Substitutions in a minibinder for ADP-ribosylation factor-like protein 4A

The starting design is a 75-residue minibinder that lays its first and third helices against ADP-ribosylation factor-like protein 4A. All structures and binding effects here are computed, and would need experiments to confirm them.

Target sequence: MGNGSSDHHSLFPCLPSFQALHIVILGLDSAGKTTVLYRLRFNEFVNTVPTKGFNTEKIKVSVKGSRQTVSFHFWDVGGQEKLRPLWRSYTRCADGIVFVVDSVDTDRIEEAKTELHKITRLAENQGVPVLVVANKQDLRNSLSLSDTESLLALGELSSATPWHLQPACAIIGEGLQEGLQKLHAMIMKRRKTQRQQKKKRCCNKSGNYKV

Starting design: QSEEEFDAYIEKFGRELLLFFQAFLKYPNDPARLKRELEAIVRRQHAILRKYADFDTTMFQYIIEGLEKYIASIQ

Folding the sequences together gives this model.
Amino acid sequence: MGNGSSDHHSLFPCLPSFQALHIVILGLDSAGKTTVLYRLRFNEFVNTVPTKGFNTEKIKVSVKGSRQTVSFHFWDVGGQEKLRPLWRSYTRCADGIVFVVDSVDTDRIEEAKTELHKITRLAENQGVPVLVVANKQDLRNSLSLSDTESLLALGELSSATPWHLQPACAIIGEGLQEGLQKLHAMIMKRRKTQRQQKKKRCCNKSGNYKV
Amino acid sequence: QSEEEFDAYIEKFGRELLLFFQAFLKYPNDPARLKRELEAIVRRQHAILRKYADFDTTMFQYIIEGLEKYIASIQ
Repeated sequence: MGNGSSDHHSLFPCLPSFQALHIVILGLDSAGKTTVLYRLRFNEFVNTVPTKGFNTEKIKVSVKGSRQTVSFHFWDVGGQEKLRPLWRSYTRCADGIVFVVDSVDTDRIEEAKTELHKITRLAENQGVPVLVVANKQDLRNSLSLSDTESLLALGELSSATPWHLQPACAIIGEGLQEGLQKLHAMIMKRRKTQRQQKKKRCCNKSGNYKV
Repeated sequence: QSEEEFDAYIEKFGRELLLFFQAFLKYPNDPARLKRELEAIVRRQHAILRKYADFDTTMFQYIIEGLEKYIASIQ
């Protein structure tokens, strides 16, 4: 398992412990997804954004309340309209989704809402936690968190979809680590619930209960 | 089996995905050539899955299914 003996099965669906949580980064083109990814990977601002159309990065995080470092594999999928049909293929087995929103591009907030609700309503994505990153909060004309929550209609997401709205500025690194801790907590809570429901079904298979 | 092998698996699969998305930029007006290039990339991705079959390949299998459906839709 993590840093100790490899026989501990408790907290992650994948064994051994070097297998990572899979996180898909989504959002419209120009929302700042690549900047968020590189800030998380390097803990620094990358002045020149790479021209890649897709990025995958491994990030090891010491998570508050965890006895081990957790590996996150981020999958930055392009946000151009032609590429959005591929989003569902990446999210089918994702442990979590990071959805990046440009807080100053109010002209596209309705488009972001549409895409966020579309991906979270897919049957295969039920229960997948969502971290909504309100990026570019350092700019004076950015939407407030209250306005962002309302305009994205986050309260209308399914009750099965755990979500957290995190203010961030990827350029200076504010908010990203706090958001990642919240996302990890939601992932672990979902896994704990799934494990408890699996135990319940095993007991019911003893023949004492009908389910 | 080792963390290094798992990292190499992820890196190789991700590199082919990068080539897949770059092909959209390379052949915007030649759908037959785009389709051939994307099919070659997907064939290499299948080979990567076979080489690393001892790891859980479920997520990458779903990704490849989506890419194949996309390729089939190219006119």

On binder helix 1, E3 and D7 form salt bridges with target K58, while I10, L17, F21 and F24 follow a largely hydrophobic target surface that includes W75, L83, L86 and Y90. On helix 3, M59 and F60 meet target W75, and L67 and Y70 rest on target L86.

1. Q: Binder D7, in helix 1, pairs with target K58. What does D7S do to affinity?

A: It lowers predicted affinity, so the start remains the running best. The variant cannot be placed reliably on the target, but losing the negative charge beside the lysine is a likely cause.

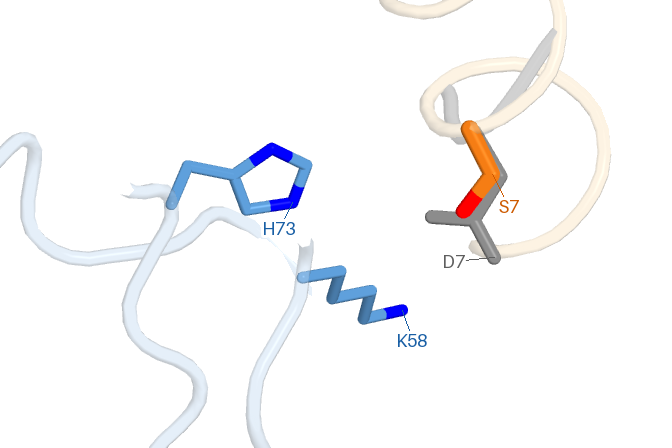
D7S is overlaid on the earlier pose near target K58 and H73, with the old side chain gray, the new one orange and target residues blue. Throughout, dashed lines are the polar contacts of just the one model drawn; the description keeps to bonds found in a majority of the models.

2. Q: Binder F60, in helix 3, lies against target W75. If F60I is introduced, what happens to binding?

A: Predicted binding decreases, and F60 stays. No dependable binding arrangement emerges. Isoleucine, branched close to the backbone, may lack the reach to meet the tryptophan.

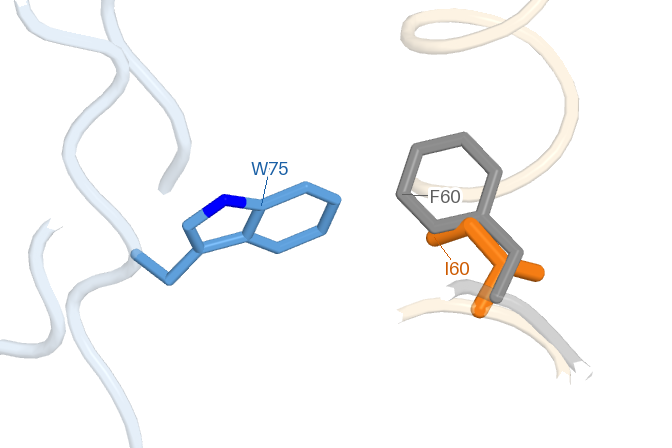
F60I is shown beside target W75.

3. Q: Binder F21, in helix 1, contacts target F54, L83, L86 and Y90. Is F21Q a poorer binder than the running best?

A: No, it is predicted to bind better and is carried forward. Glutamine keeps contact with target L83 and hydrogen-bonds to the backbone of target G78. That loop backbone probably favors a polar partner despite its hydrophobic surroundings.

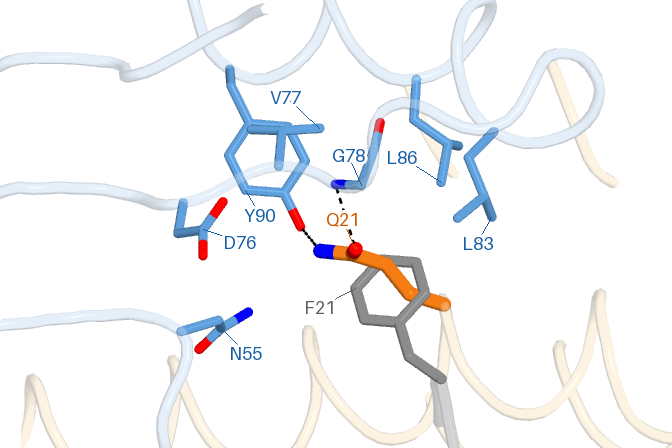
F21Q is shown among target residues including G78, L83, L86 and Y90.

4. Q: Binder E11, in helix 1, has no lasting contact with the target. What does E11D do to affinity?

A: It leaves computed affinity about unchanged and is not kept. Aspartate also finds no steady partner, so shortening the side chain while keeping its charge probably matters little.

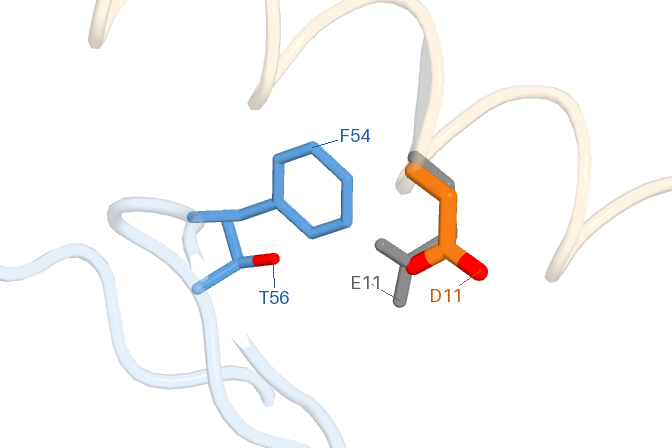
E11D is shown with target F54 and T56.

5. Q: Binder L17, in helix 1, rests on target W75 and Y90. What happens to binding with L17A?

A: Modelled binding increases, and A17 joins the running best. Alanine retains the contact with target Y90 alone, while binder F6 picks up target Q19. Less bulk may let the helix settle more comfortably against the aromatic rings.

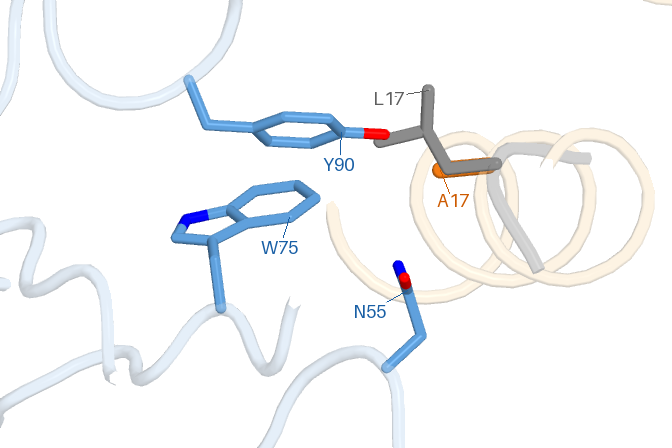
L17A is shown with target N55, W75 and Y90.

6. Q: Binder E3, early in helix 1, touches target F18 and forms a salt bridge with target K58. Is E3L a poorer binder than the running best?

A: Yes, it is predicted to be poorer, so E3 stays. Leucine only grazes target P16. Binder F6 loses target F18 and Q19, and binder I10 loses target H73, suggesting that the charge pair holds this end of the helix down.

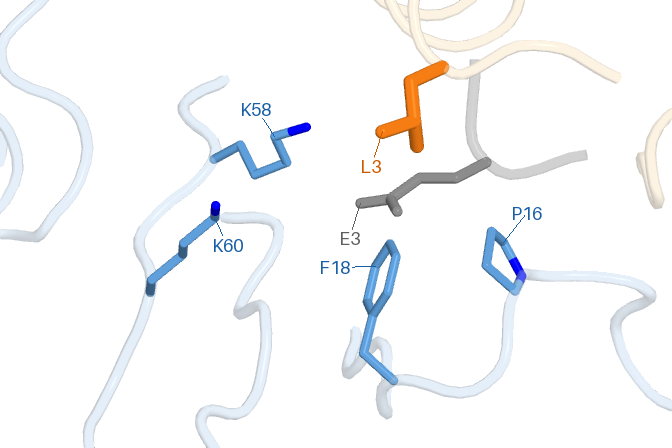
E3L is shown with target P16, F18, K58 and K60.

7. Q: Binder L67, in helix 3, now only brushes target L86, S89 and Y90. What does L67H do to affinity?

A: It raises predicted affinity and is kept. Histidine sits against target L86 and hydrogen-bonds to target Y90, while binder I63 gains target W75. A ring with polar nitrogens plausibly suits a spot offering both a leucine and a tyrosine hydroxyl.

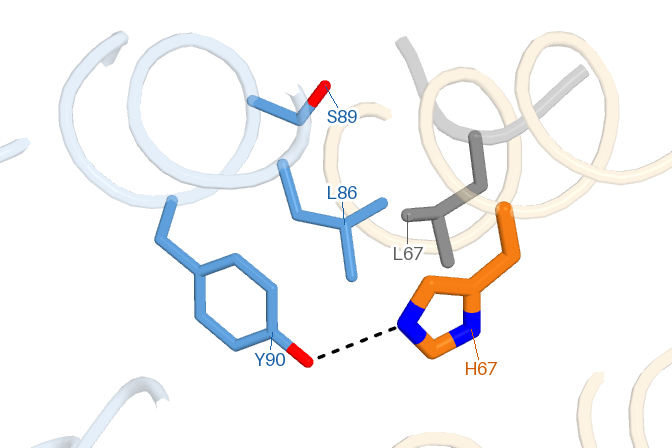
L67H is shown with target L86, S89 and Y90.

8. Q: Binder F24, in helix 1, meets target Q80, K82 and L83. If F24Y is introduced, what happens to binding?

A: Expected binding stays about the same, and the running best stands. Tyrosine still contacts target K82 and L83, but its hydroxyl appears to add nothing useful.

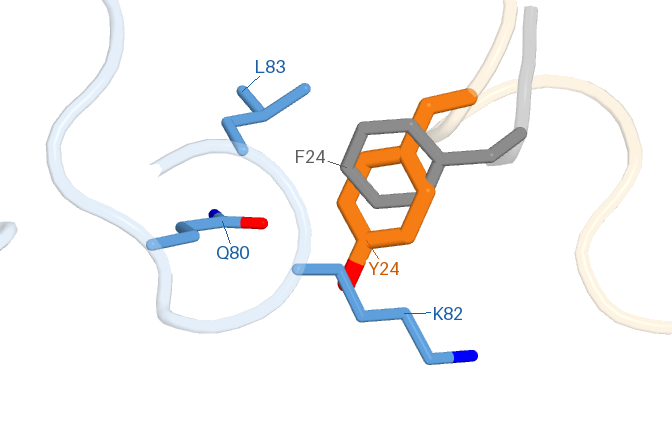
F24Y is shown with target Q80, K82 and L83.

9. Q: Binder G66, in helix 3, skims target L86 and S89. Is G66V a poorer binder than the running best?

A: Yes, it is predicted to be far poorer and is dropped. Valine presses on target S89, while binder H67 loses target L86 and Y90, and binder I63 loses target W75. The added bulk probably wedges helix 3 away from the target helix.

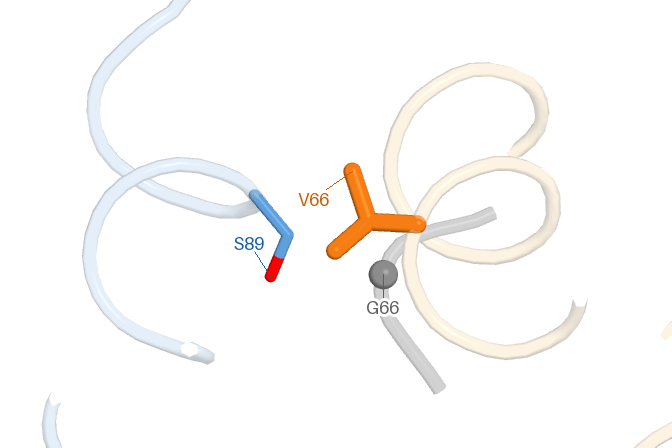
G66V is shown beside target S89.

10. Q: In binder helix 1, E11 lacks a steady partner and F24 contacts target Q80, K82 and L83. What does E11L/F24V do to affinity?

A: It raises computed affinity, and both substitutions carry forward. Leucine grazes target T56, and valine keeps target L83. Binder L25 gains target Q80 and L83, and binder Y70 hydrogen-bonds to the target K82 backbone, though binder H67 loses target L86. The smaller valine may let its neighbors approach, but neither substitution can be credited alone.

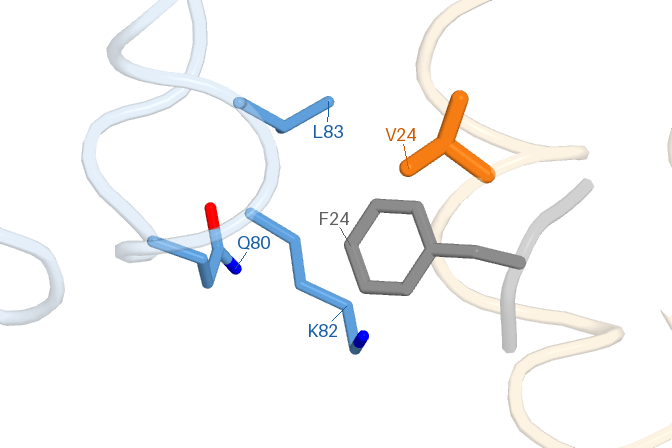
F24V is shown with target Q80, K82 and L83.

11. Q: Binder G66 still lies lightly against target L86 and S89. What happens to binding with G66T?

A: Predicted binding decreases sharply, so glycine stays. Threonine contacts both residues, and binder I63 gains target S89, but binder H67 and Y70 lose their hydrogen bonds to the target. Polar and nonpolar branched side chains fare alike, which suggests a shortage of room.

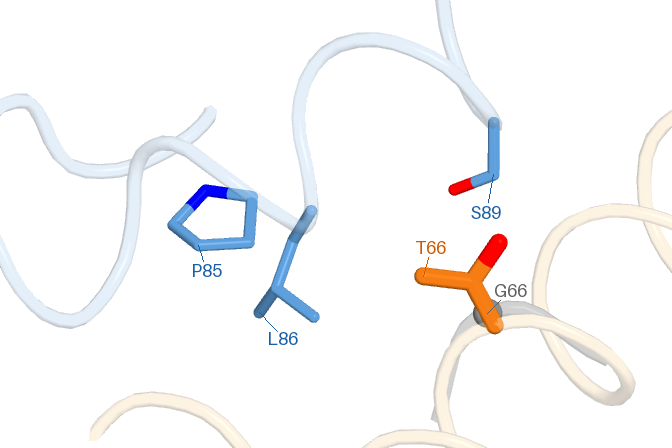
G66T is shown with target P85, L86 and S89.

12. Q: In binder helix 1, F6 touches target F18 and H73, and L18 touches target N55; in helix 3, F60 meets target W75. Is F6Y/L18G/F60M a poorer binder than the running best?

A: No, it is modelled as a better binder, and all three are kept. Tyrosine retains target F18 and hydrogen-bonds to target H22, glycine hardly reaches target N55, and methionine maintains contact with target W75. Binder A17 also settles on target Y90. The new hydrogen bond and methionine's flexible reach may help, but their effects are not separated.

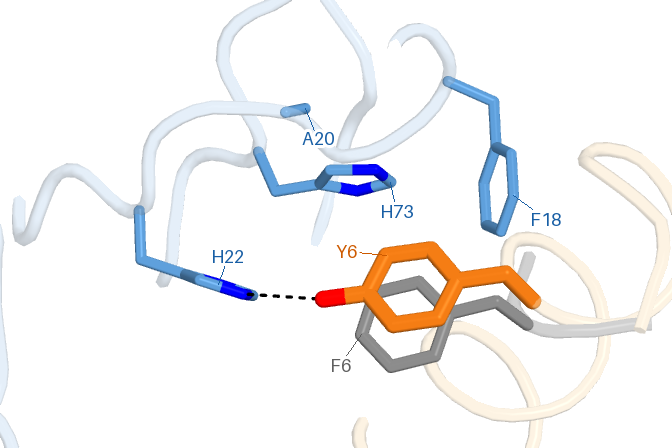
F6Y is shown with target F18, A20, H22 and H73.

13. Q: Binder L11 grazes target T56, while binder Q45 (helix 2) and Q61 (helix 3) make no lasting target contact. What does L11E/Q45E/Q61R do to affinity?

A: It leaves predicted affinity about unchanged, and none is kept. The new residues remain at or beyond the interface's edge. Binder A17 loses target Y90, and binder H67 and Y70 lose their hydrogen bonds; the contacts do not explain why this costs so little.

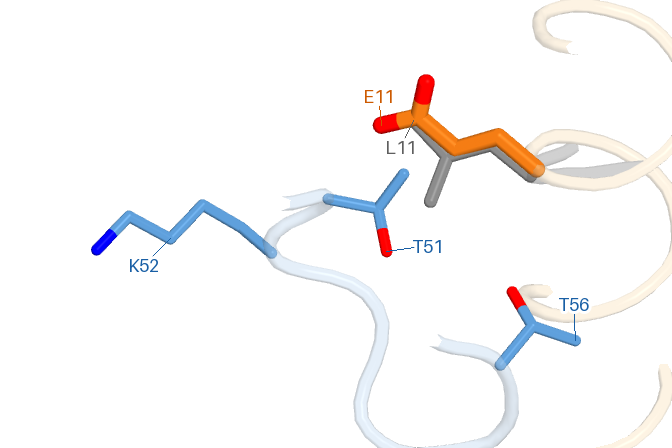
L11E is shown with target T51, K52 and T56.

14. Q: Binder M59, in helix 3, nestles against target H22, W75 and C93. If M59Q is introduced, what happens to binding?

A: Computed binding roughly holds, and M59 stays. Glutamine hydrogen-bonds to target H22 as binder Y6 loses that bond. Added contacts elsewhere, with target K82, P85 and Y90, may offset the lost methionine packing.

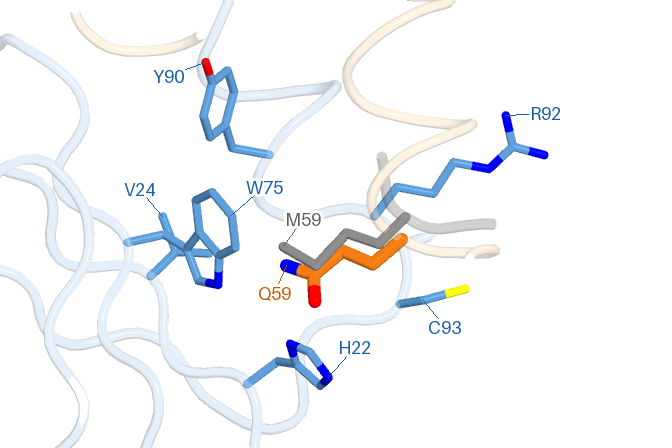
M59Q is shown among target residues including H22, W75 and C93.

15. Q: In binder helix 1, I10 contacts target T56, H73 and W75, and F20 contacts target L86. Is I10Y/F20P a poorer binder than the running best?

A: Yes, it is predicted to be poorer and is set aside. Tyrosine adds hydrogen bonds to the backbone of target E57 and F74, and proline still meets target L86. However, the binder shifts, and despite other new contacts, its A17, Q21 and L25 lose target Y90, G78 and L83, respectively. Proline may distort the helix, or the bulkier tyrosine may displace it.

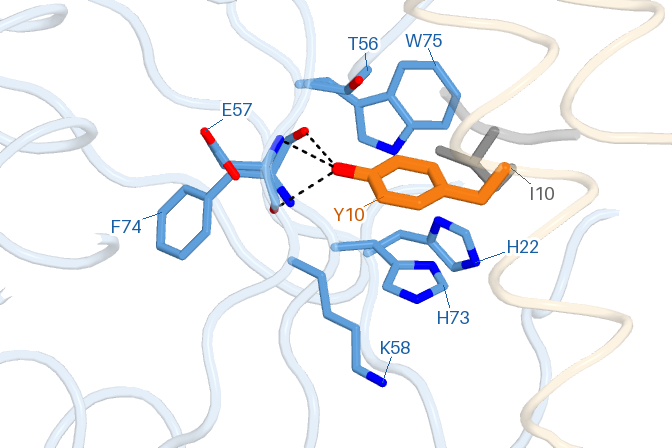
I10Y is shown among target residues including T56, E57, H73, F74 and W75.

16. Q: Binder Y70, in helix 3, rests on target L86 and hydrogen-bonds to the target K82 backbone. What does Y70A do to affinity?

A: It leaves expected affinity about unchanged and is not adopted. Alanine loses the bond and only brushes target L86, while binder Y6 gains target A20. The contacts of binder Y70 appear dispensable.

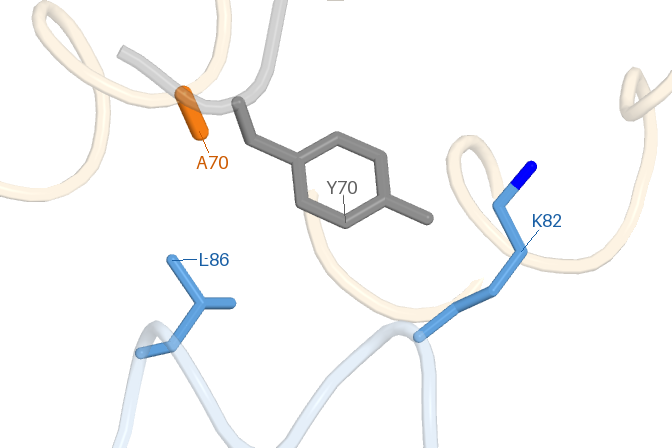
Y70A is shown with target K82 and L86.

The overall best design comes from trial 12 and carries F6Y/E11L/L17A/L18G/F21Q/F24V/F60M/L67H. It is predicted to bind far better than the start, with a confidently modelled interface.

Final design: QSEEEYDAYILKFGREAGLFQQAVLKYPNDPARLKRELEAIVRRQHAILRKYADFDTTMMQYIIEGHEKYIASIQ

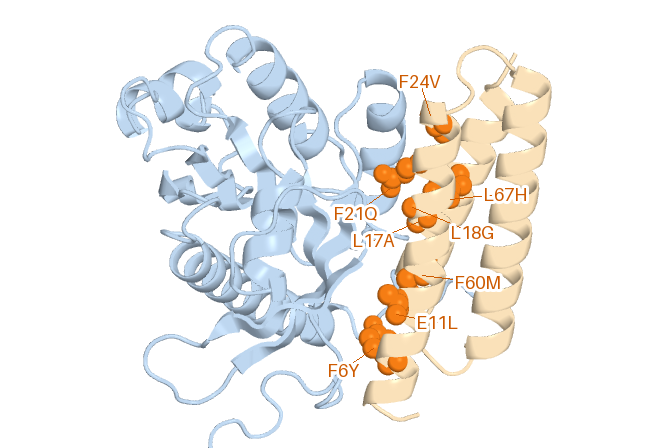
The final complex has the target in pale blue and the binder in pale orange, with side chains that differ from the start as orange spheres.

Against this target, the predictions favor acidic binder residues at 3 and 7 beside target K58, and hydrophobic cover for target W75 from binder I10, F13, M60 and I63. They also favor a small alanine at 17, glutamine at 21 facing the target G78 backbone, and histidine at 67 facing target Y90. Binder Y6, L11, G18, V24 and M60 are supported only in combination, while positions 11, 24, 59 and 70 tolerate some change. The predictions argue against removing either acid, placing isoleucine at 60, combining tyrosine at 10 with proline at 20 and, most strongly, replacing glycine at 66 with a branched side chain.